# Reshaping a minibinder for a Parcubacteria nucleotidyltransferase domain

The target is a polymerase beta nucleotidyltransferase domain-containing protein from the Parcubacteria group. Its site combines a helical face, lined with oily and polar side chains, with neighbouring loops. The starting design is a 63-residue helical minibinder that meets this site mainly through its second and third helices. Every structure and binding outcome here is a computer prediction, not a measurement.

Target sequence: MKEADKNKIAEIMENHGVIVGYLFGSVMRGTMGPRSDIDVAVFFDNTQIPETEQFKETLALSADIAQAFSVENVDVINLNSQTNPVLRYEAVVNGEAIFVKDPSVKTQLARAILREYENTRYLRETSYRILREQIKSGLFGRAPVKSQSYVSTQ

Starting binder: MSEEERRKVEEVIRELSEEYGVPEDFVRQFYEILAKQNPELKKIYGLRVFKHLFEEALYYYLQ

The two are predicted to dock like this:
Amino acid sequence: MKEADKNKIAEIMENHGVIVGYLFGSVMRGTMGPRSDIDVAVFFDNTQIPETEQFKETLALSADIAQAFSVENVDVINLNSQTNPVLRYEAVVNGEAIFVKDPSVKTQLARAILREYENTRYLRETSYRILREQIKSGLFGRAPVKSQSYVSTQ
Amino acid sequence: MSEEERRKVEEVIRELSEEYGVPEDFVRQFYEILAKQNPELKKIYGLRVFKHLFEEALYYYLQ
């Protein structure tokens, strides 16, 4: 994505009361809901956009970006309300910060997300172990194998 | 678990089974074991995190 395109998205984010905004890749598309051409995560200023209005604001922000780039869908993750620590980690750590109104807020958000992600370490390691044990057991036939559609579409 | 909640869980299991070509019972057992060992999955994280954890585990296994 071009730098001018990122700047345009950042201007739209600013107009919607965003303090920190991220652009992140389509690798998380299957876990973030509907198919989208552009994925963003935003942290709203609660004093400008009260929590009760933030869902409507995500829809308005999504619509403005979609119109600006003539794309069908834009997925907007509200970091103020999103509780999924894995999704928050992917958006903030593996994403690119394209709008930062307050760098101290960005730093605080990143620290919280890293700690939340570390707190899920046992859960993530448990999931890896369970999968491996199920495959080794042979109860379900052949182990999953790489396929062109499985790997290339993820 | 409510009937509606169980239907939502089964829907995600079916989606993962179809998307990745694994038996539904494989995905269901994965969910049940993970949820039993980690009550936070149901209480805090929900089905979106479950789906992600399954996909991530499968992705790393296939590397």

Replacements are always in the binder. Each candidate is built from the best design so far and compared with it.

## Candidate 1

Q: Binder Leu34 packs against target Leu123, Thr126, Ser127 and Ile130, and binder Leu53 against target Leu123 and Arg124. Is L34F + L53F predicted to be deleterious to binding?

A: Yes, severely, and the pair is dropped. The model cannot place this binder reliably. The larger, rigid rings may crowd the target helix, though either replacement could be responsible.

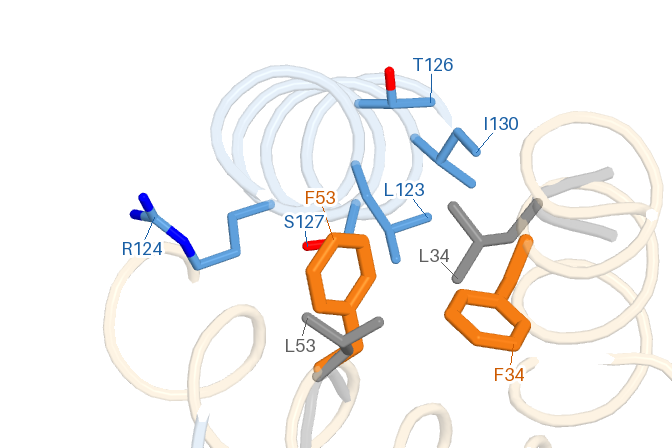
L34F + L53F overlaid on the earlier pose near target Leu123, Ser127 and Ile130, with old side chains gray, new ones orange and target residues blue. Only one of the repeated predictions is pictured each time, with dashes for its possible hydrogen bonds; a bond that most other predictions lack is treated as absent in the text.

## Candidate 2

Q: Neither Glu19 nor Glu55 of the binder touches the target consistently. Suppose E19N + E55Y were present. Would the model make this a poorer binder?

A: Yes, a poorer one, so neither is kept. No dependable pose emerges, and the contacts do not explain why.

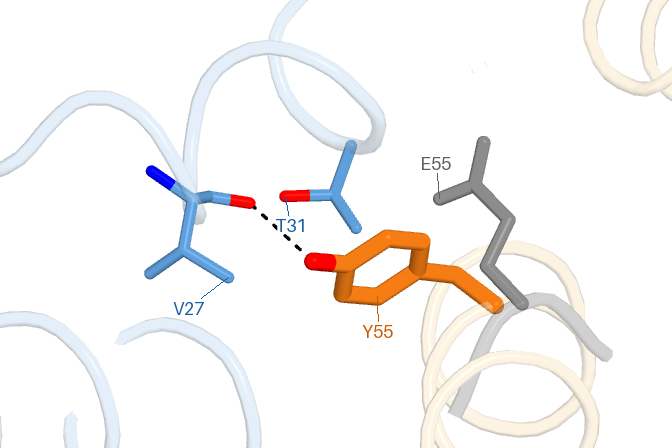
E55Y with target Val27 and Thr31.

## Candidate 3

Q: Binder Leu62, near the end of helix 3, rests against target Lys146. True or false: L62I strengthens predicted binding.

A: False; predicted binding gets much weaker, and leucine stays. The binder's placement becomes uncertain. Isoleucine branches closer to the backbone and may suit this helix less well, but that hardly explains so large a loss.

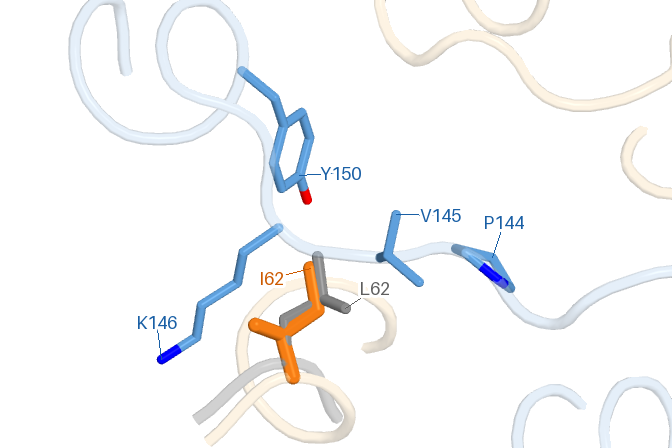
L62I overlaid on the earlier pose near target Pro144, Lys146 and Tyr150.

## Candidate 4

Q: Binder Glu56 hydrogen-bonds to target Tyr128 and packs against it. Give a verdict on E56N: tighter, looser or the same predicted binding?

A: Tighter, and this becomes the best design so far. The pose shifts, with Asn56 hydrogen-bonding to target Asn84 and leaning on Val86. Binder Leu53 and Ala57 reach target Ser127 and binder His52 meets target Asn84, while binder Leu34, Tyr45 and Val49 give up some packing. A short, neutral amide probably fits this polar loop better than a longer acid.

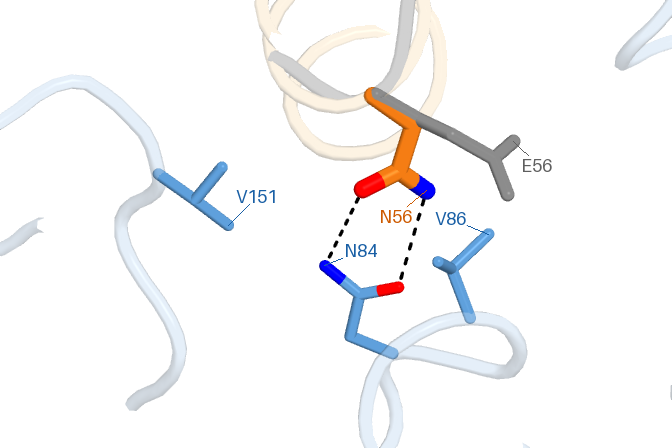
E56N with target Asn84 and Val86, the old binder overlaid on the new pose.

## Candidate 5

Q: Binder Arg7 has no lasting target contact, while binder Asn56 engages target Asn84 and Val86. With R7K + N56K, is the binder predicted to become less sticky?

A: Yes, far less sticky, and the pair is discarded. No convincing complex forms in the model. Lys56 is the likelier cause, since it is long and charged and cannot reproduce asparagine's hydrogen-bond geometry, but it is not tested alone.

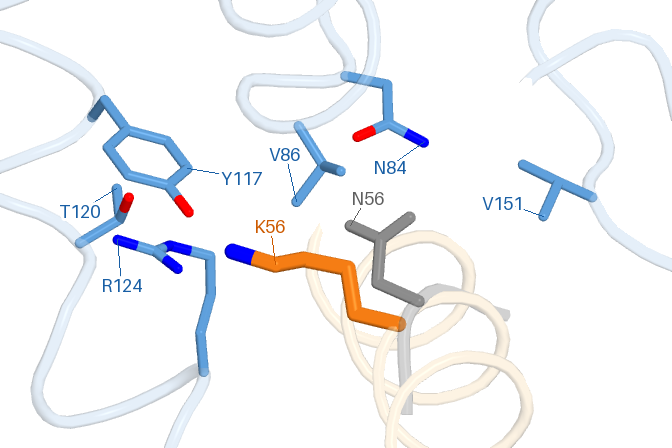
N56K overlaid on the earlier pose near target Asn84, Val86 and Arg124.

## Candidate 6

Q: Binder Leu53 lies against target Leu123, Arg124 and Ser127, and binder Tyr60 against target Val86 and Tyr128. Might L53A + Y60H make this a weaker binder in the prediction?

A: Not weaker; stronger, in fact, and both replacements are carried forward. Ala53 only grazes target Ser127, and His60 keeps the contact with target Tyr128. Binder Leu58 and Leu62 pick up target Tyr150, and binder Leu34 packs against target Leu123 as binder Asn38 lets go of it. Smaller side chains may let helix 3 settle more comfortably, though the credit cannot be divided.

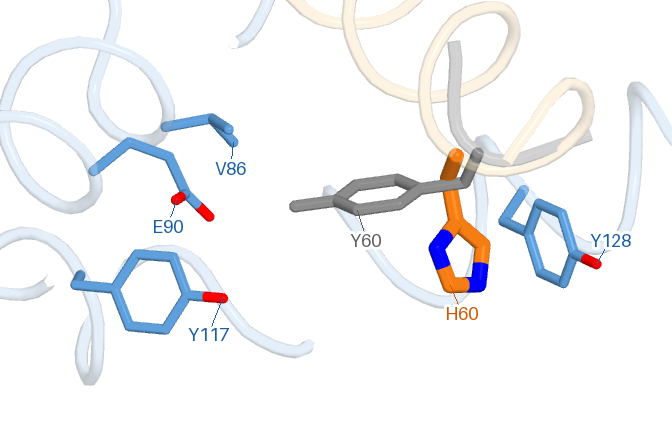
Y60H with target Val86, Glu90 and Tyr128.

## Candidate 7

Q: Binder Leu62 now packs against target Tyr150. Is L62M predicted to be deleterious to binding?

A: No, it is about neutral, and it is not adopted. Met62 touches target Lys146 instead, and binder Leu58 also leaves target Tyr150. Packing on that ring therefore looks dispensable, and flexible methionine seems to fit where isoleucine does not.

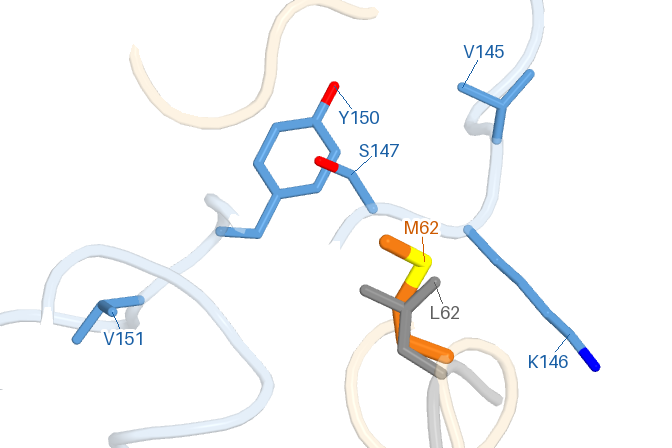
L62M with target Lys146 and Tyr150.

## Candidate 8

Q: Binder Ala57 sits against target Ser127 and Leu131, and binder Leu62 against target Tyr150. Suppose A57D + L62M were present. Would the model make this a poorer binder?

A: Yes, a far poorer one, with no trustworthy pose, and the pair is dropped. L62M alone is neutral in this same design, which points to A57D. Aspartate probably forces extra bulk and a charge into a close, partly oily space, away from water.

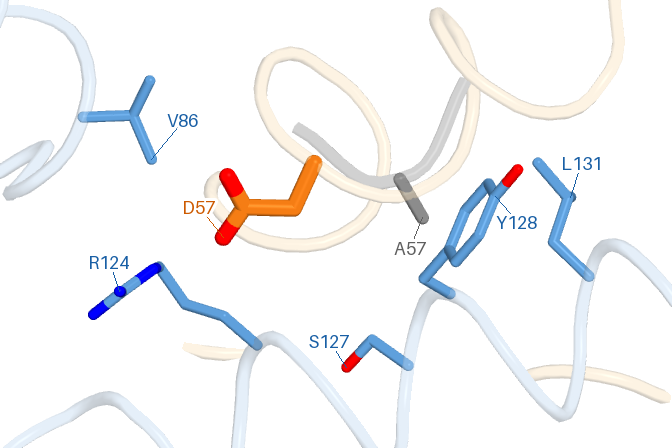
A57D overlaid on the earlier pose near target Ser127, Tyr128 and Leu131.

## Candidate 9

Q: Binder Pro23 brushes target Phe140. Binder Tyr59 packs against target Val27 and Met28 and hydrogen-bonds to the Val27 backbone. True or false: P23K + Y59G strengthens predicted binding.

A: False; predicted binding falls sharply, and neither is kept. The model finds no reliable placement. Removing a loop proline and putting glycine in a helix both add backbone flexibility, so the binder may hold its shape less well.

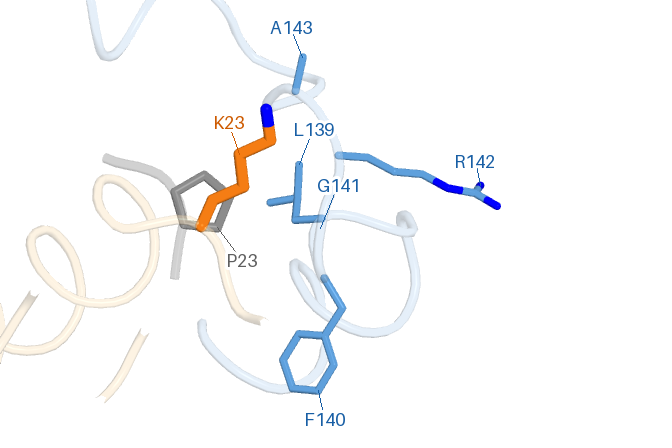
P23K with target Leu139, Phe140 and Arg142.

## Candidate 10

Q: Binder Leu58 touches target Leu131 and Tyr150, and binder Leu62 shares that tyrosine. Give a verdict on L58E + L62F: tighter, looser or the same predicted binding?

A: Much looser, so both leucines stay. The pose is left unresolved. Glutamate would put a charge against oily target Leu131, and phenylalanine may be too bulky at position 62; either could account for the loss.

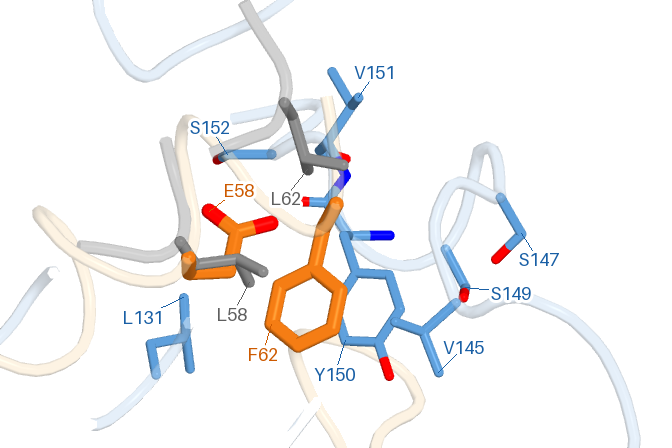
L58E + L62F overlaid on the earlier pose near target Leu131, Val145 and Tyr150.

## Candidate 11

Q: Binder Gln29 hydrogen-bonds to target Gln134 and packs against it and Phe140. Binder Gln37 hydrogen-bonds to target Arg129. With Q29S + Q37E, is the binder predicted to become less sticky?

A: No, about equally sticky, and the best design so far stands. Ser29 keeps only target Phe140, Glu37 forms a salt bridge with target Arg129, and binder Leu58 and Leu62 leave target Tyr150. The gain and losses may cancel, or these polar contacts may simply be worth little.

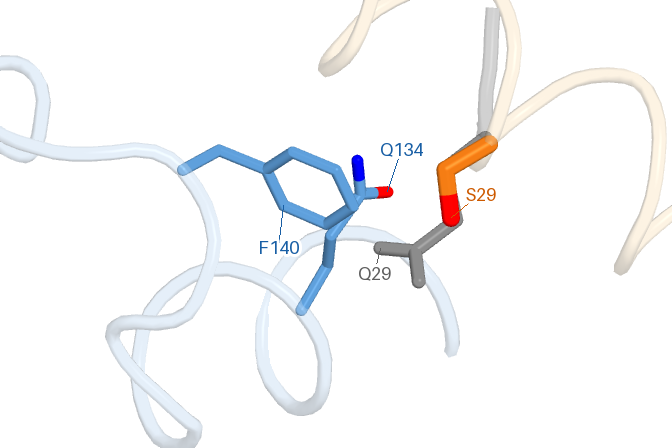
Q29S with target Gln134 and Phe140.

## Candidate 12

Q: Binder Leu34 packs against target Leu123 and Ile130, while binder Asn38 skims target Tyr122, Leu123 and Thr126. Might L34F + N38H make this a weaker binder in the prediction?

A: Yes, a much weaker binder, which is set aside. Its position on the target is uncertain. Both candidates carrying L34F fare badly, suggesting too little room for a ring, although each includes another replacement.

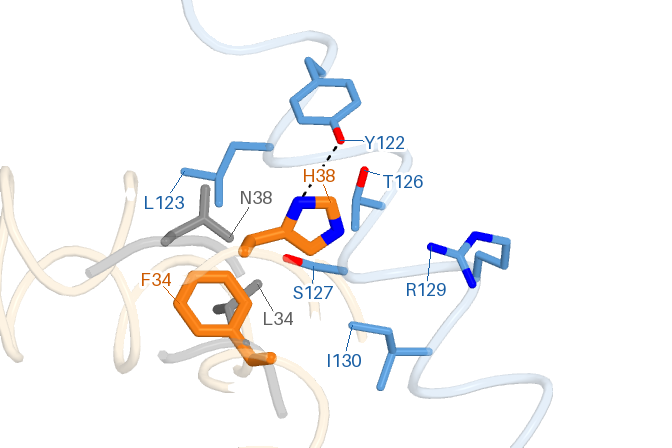
L34F + N38H with target Tyr122, Leu123, Thr126 and Ile130.

## Candidate 13

Q: Binder His52 hydrogen-bonds to target Thr83 and packs against Thr83 and Asn84. Binder Tyr59 contacts target Val27 and Met28. Is H52Q + Y59N predicted to be deleterious to binding?

A: No; it is advantageous, and both replacements join the best design so far. Gln52 keeps the bond to target Thr83 and the packing on Asn84, while Asn59 has no consistent partner. Binder Leu34 gains target Thr126, binder Gln37 bonds to target Tyr122, and binder Ala57 meets target Tyr128; binder Leu58 loses target Tyr150.

The pair may improve the seating along the target helix, though neither replacement is isolated. The contacts of Tyr59 appear expendable, so their loss alone is unlikely to explain candidate 9.

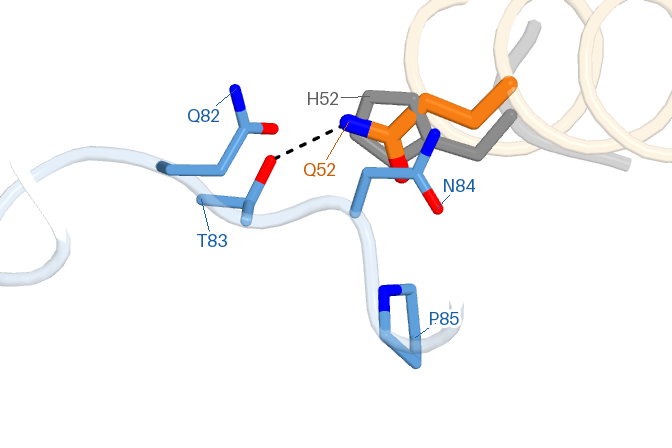
H52Q with target Gln82, Thr83 and Asn84.

## Candidate 14

Q: Binder Asn56 hydrogen-bonds to target Asn84 and touches Val86, and binder His60 rests on target Tyr128. Suppose N56E + H60Y were present. Would the model make this a poorer binder?

A: Yes, far poorer, and the pair is dropped. No credible pose is found. Both replacements restore larger starting residues, which may no longer fit the way helix 3 sits, but this candidate cannot separate their effects.

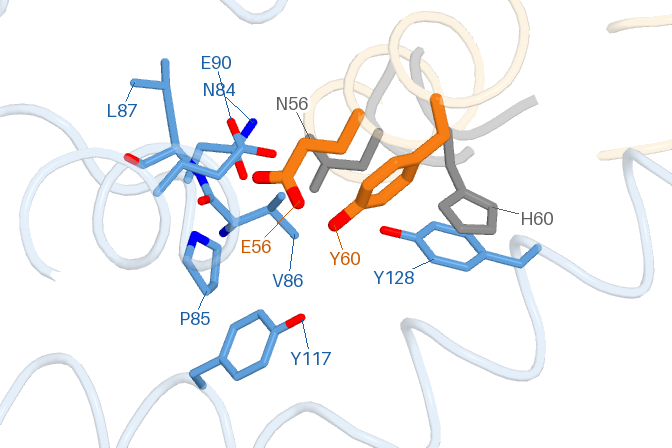
N56E + H60Y overlaid on the earlier pose near target Asn84, Val86 and Tyr128.

## Candidate 15

Q: Binder Asn56 still has target Asn84 and Val86 as its partners. True or false: N56E alone strengthens predicted binding.

A: False; predicted binding gets much weaker, so asparagine stays. The pose moves, and Glu56 hydrogen-bonds to target Tyr128 while packing against it and Val86. The bond to target Asn84 disappears, as does binder Gln52's packing there. Together with candidate 4, this suggests that holding the Asn84 loop matters more than bonding to Tyr128. N56E could also suffice to explain candidate 14.

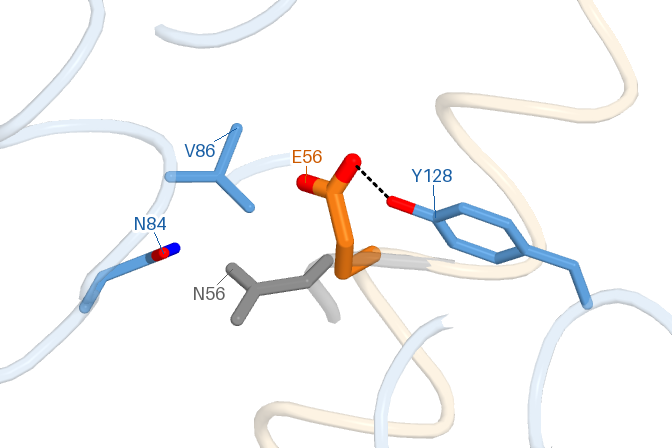
N56E with target Asn84, Val86 and Tyr128.

## Candidate 16

Q: Binder Phe30 packs against target Ser127, Ile130 and Leu131. Give a verdict on F30M: tighter, looser or the same predicted binding?

A: Far looser, and phenylalanine stays. The model cannot settle on a pose. Methionine is also hydrophobic, but its slim, flexible chain probably cannot cover this patch as a flat ring does.

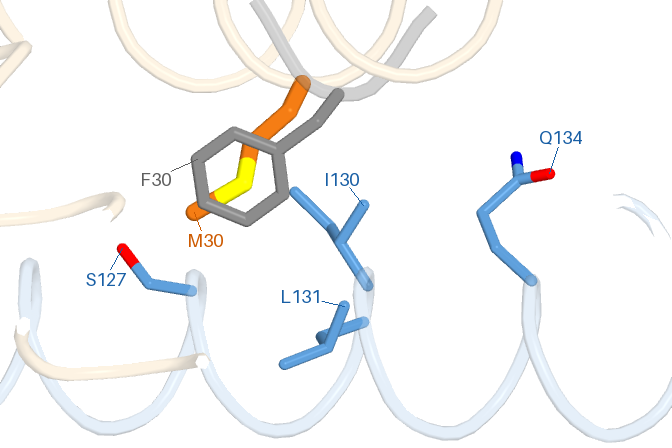
F30M with target Ser127, Ile130 and Leu131.

## Candidate 17

Q: Binder Phe30 covers target Ser127, Ile130 and Leu131, and binder Arg48 hydrogen-bonds to target Thr83. With F30Y + R48M, is the binder predicted to become less sticky?

A: Yes, much less sticky, and neither is kept. Its placement is unreliable. Tyrosine may push a hydroxyl into an oily space, and methionine cannot donate arginine's hydrogen bond. Either or both may be at fault.

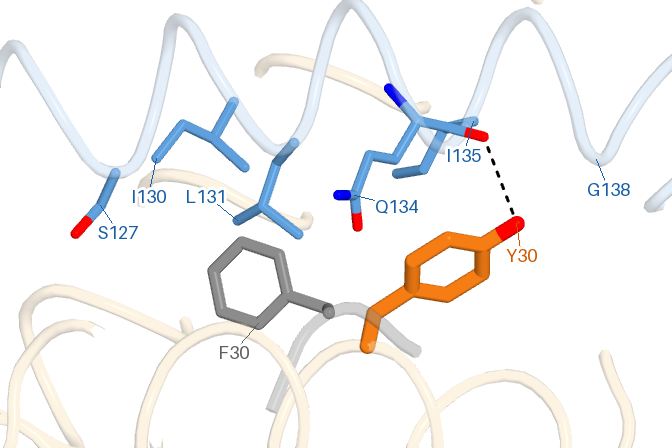
F30Y with target Ser127, Ile130, Leu131 and Gln134.

## Candidate 18

Q: Binder Arg48 forms a hydrogen bond with target Thr83. Might R48E make this a weaker binder in the prediction?

A: Yes, a far weaker binder, so arginine stays. Glu48 makes no lasting target contact and the pose shifts. Binder Leu34 loses target Thr126, and binder Gln37 its bond to target Tyr122. Arginine's reach and hydrogen-bond donation probably help steady the whole interface, although the charge reversal may also matter.

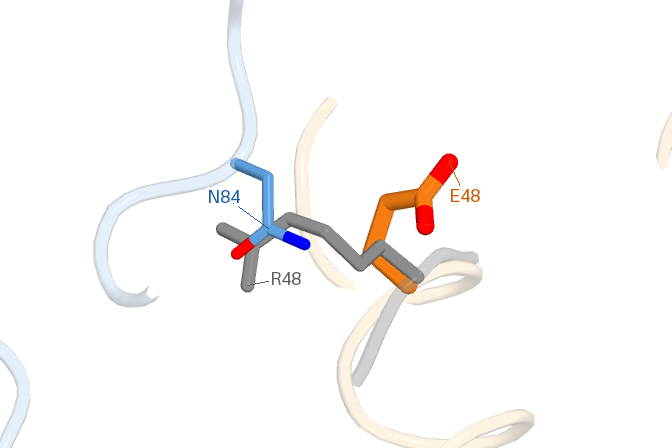
R48E with target Asn84, the old binder overlaid on the new pose.

## Candidate 19

Q: Binder Gln29 hydrogen-bonds to target Gln134 and packs against it and Phe140. Is Q29E predicted to be deleterious to binding?

A: No, it is roughly neutral, and it is not adopted. Glu29 keeps its bond and packing with target Gln134 but leaves Phe140, and binder Gln37 loses its bond to target Tyr122. With serine also tolerated in candidate 11, position 29 seems undemanding among polar residues.

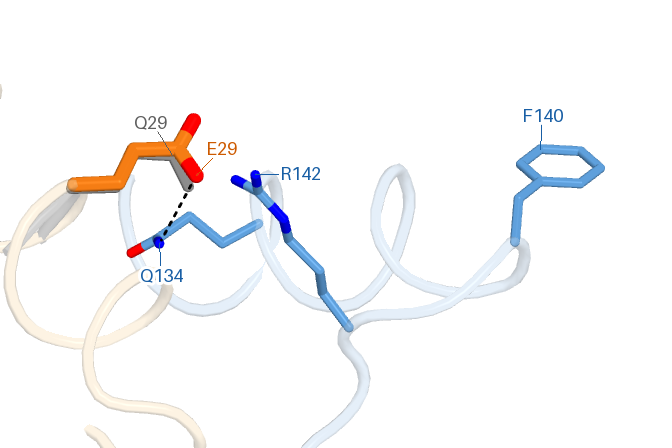
Q29E with target Gln134, Phe140 and Arg142.

## What this target wants from a binder

The best design overall is candidate 13, carrying H52Q + L53A + E56N + Y59N + Y60H. It is predicted to bind far better than the start, and its interface is modelled with confidence.

Final binder: MSEEERRKVEEVIRELSEEYGVPEDFVRQFYEILAKQNPELKKIYGLRVFKQAFENALNHYLQ

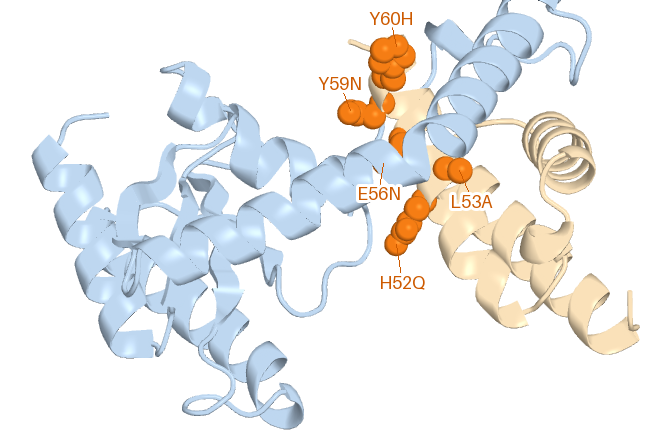
The final complex, with the target pale blue, the binder pale orange and side chains that differ from the start as orange spheres.

The predictions favor a hydrophobic face of closely fitting shapes against target Leu123, Ile130, Leu131 and Ile135. Binder Phe30 is the clearest requirement, since even methionine fares badly. Binder Leu34 and Leu58 belong to the same face, as do Phe26, Ile33 and Tyr61, which are never varied. Position 57 appears to need a small, uncharged side chain such as alanine.

At the target's Thr83 to Val86 stretch, the predictions favor hydrogen-bonding side chains of the right length: a long donor in binder Arg48 and a short neutral amide in binder Asn56. Single replacements support both. Binder Gln52, Ala53, Asn59 and His60 are favored only as members of pairs. Position 29 accepts several polar residues, and a salt bridge from position 37 comes with no net predicted gain.

The predictions argue against glutamate at binder positions 48 and 56, isoleucine at 62 and, very likely, aspartate at 57. Less certainly, because these appear only in pairs, they disfavor phenylalanine at 34, 53 or 62, tyrosine at 30, lysine at 56, glutamate at 58 and glycine at 59.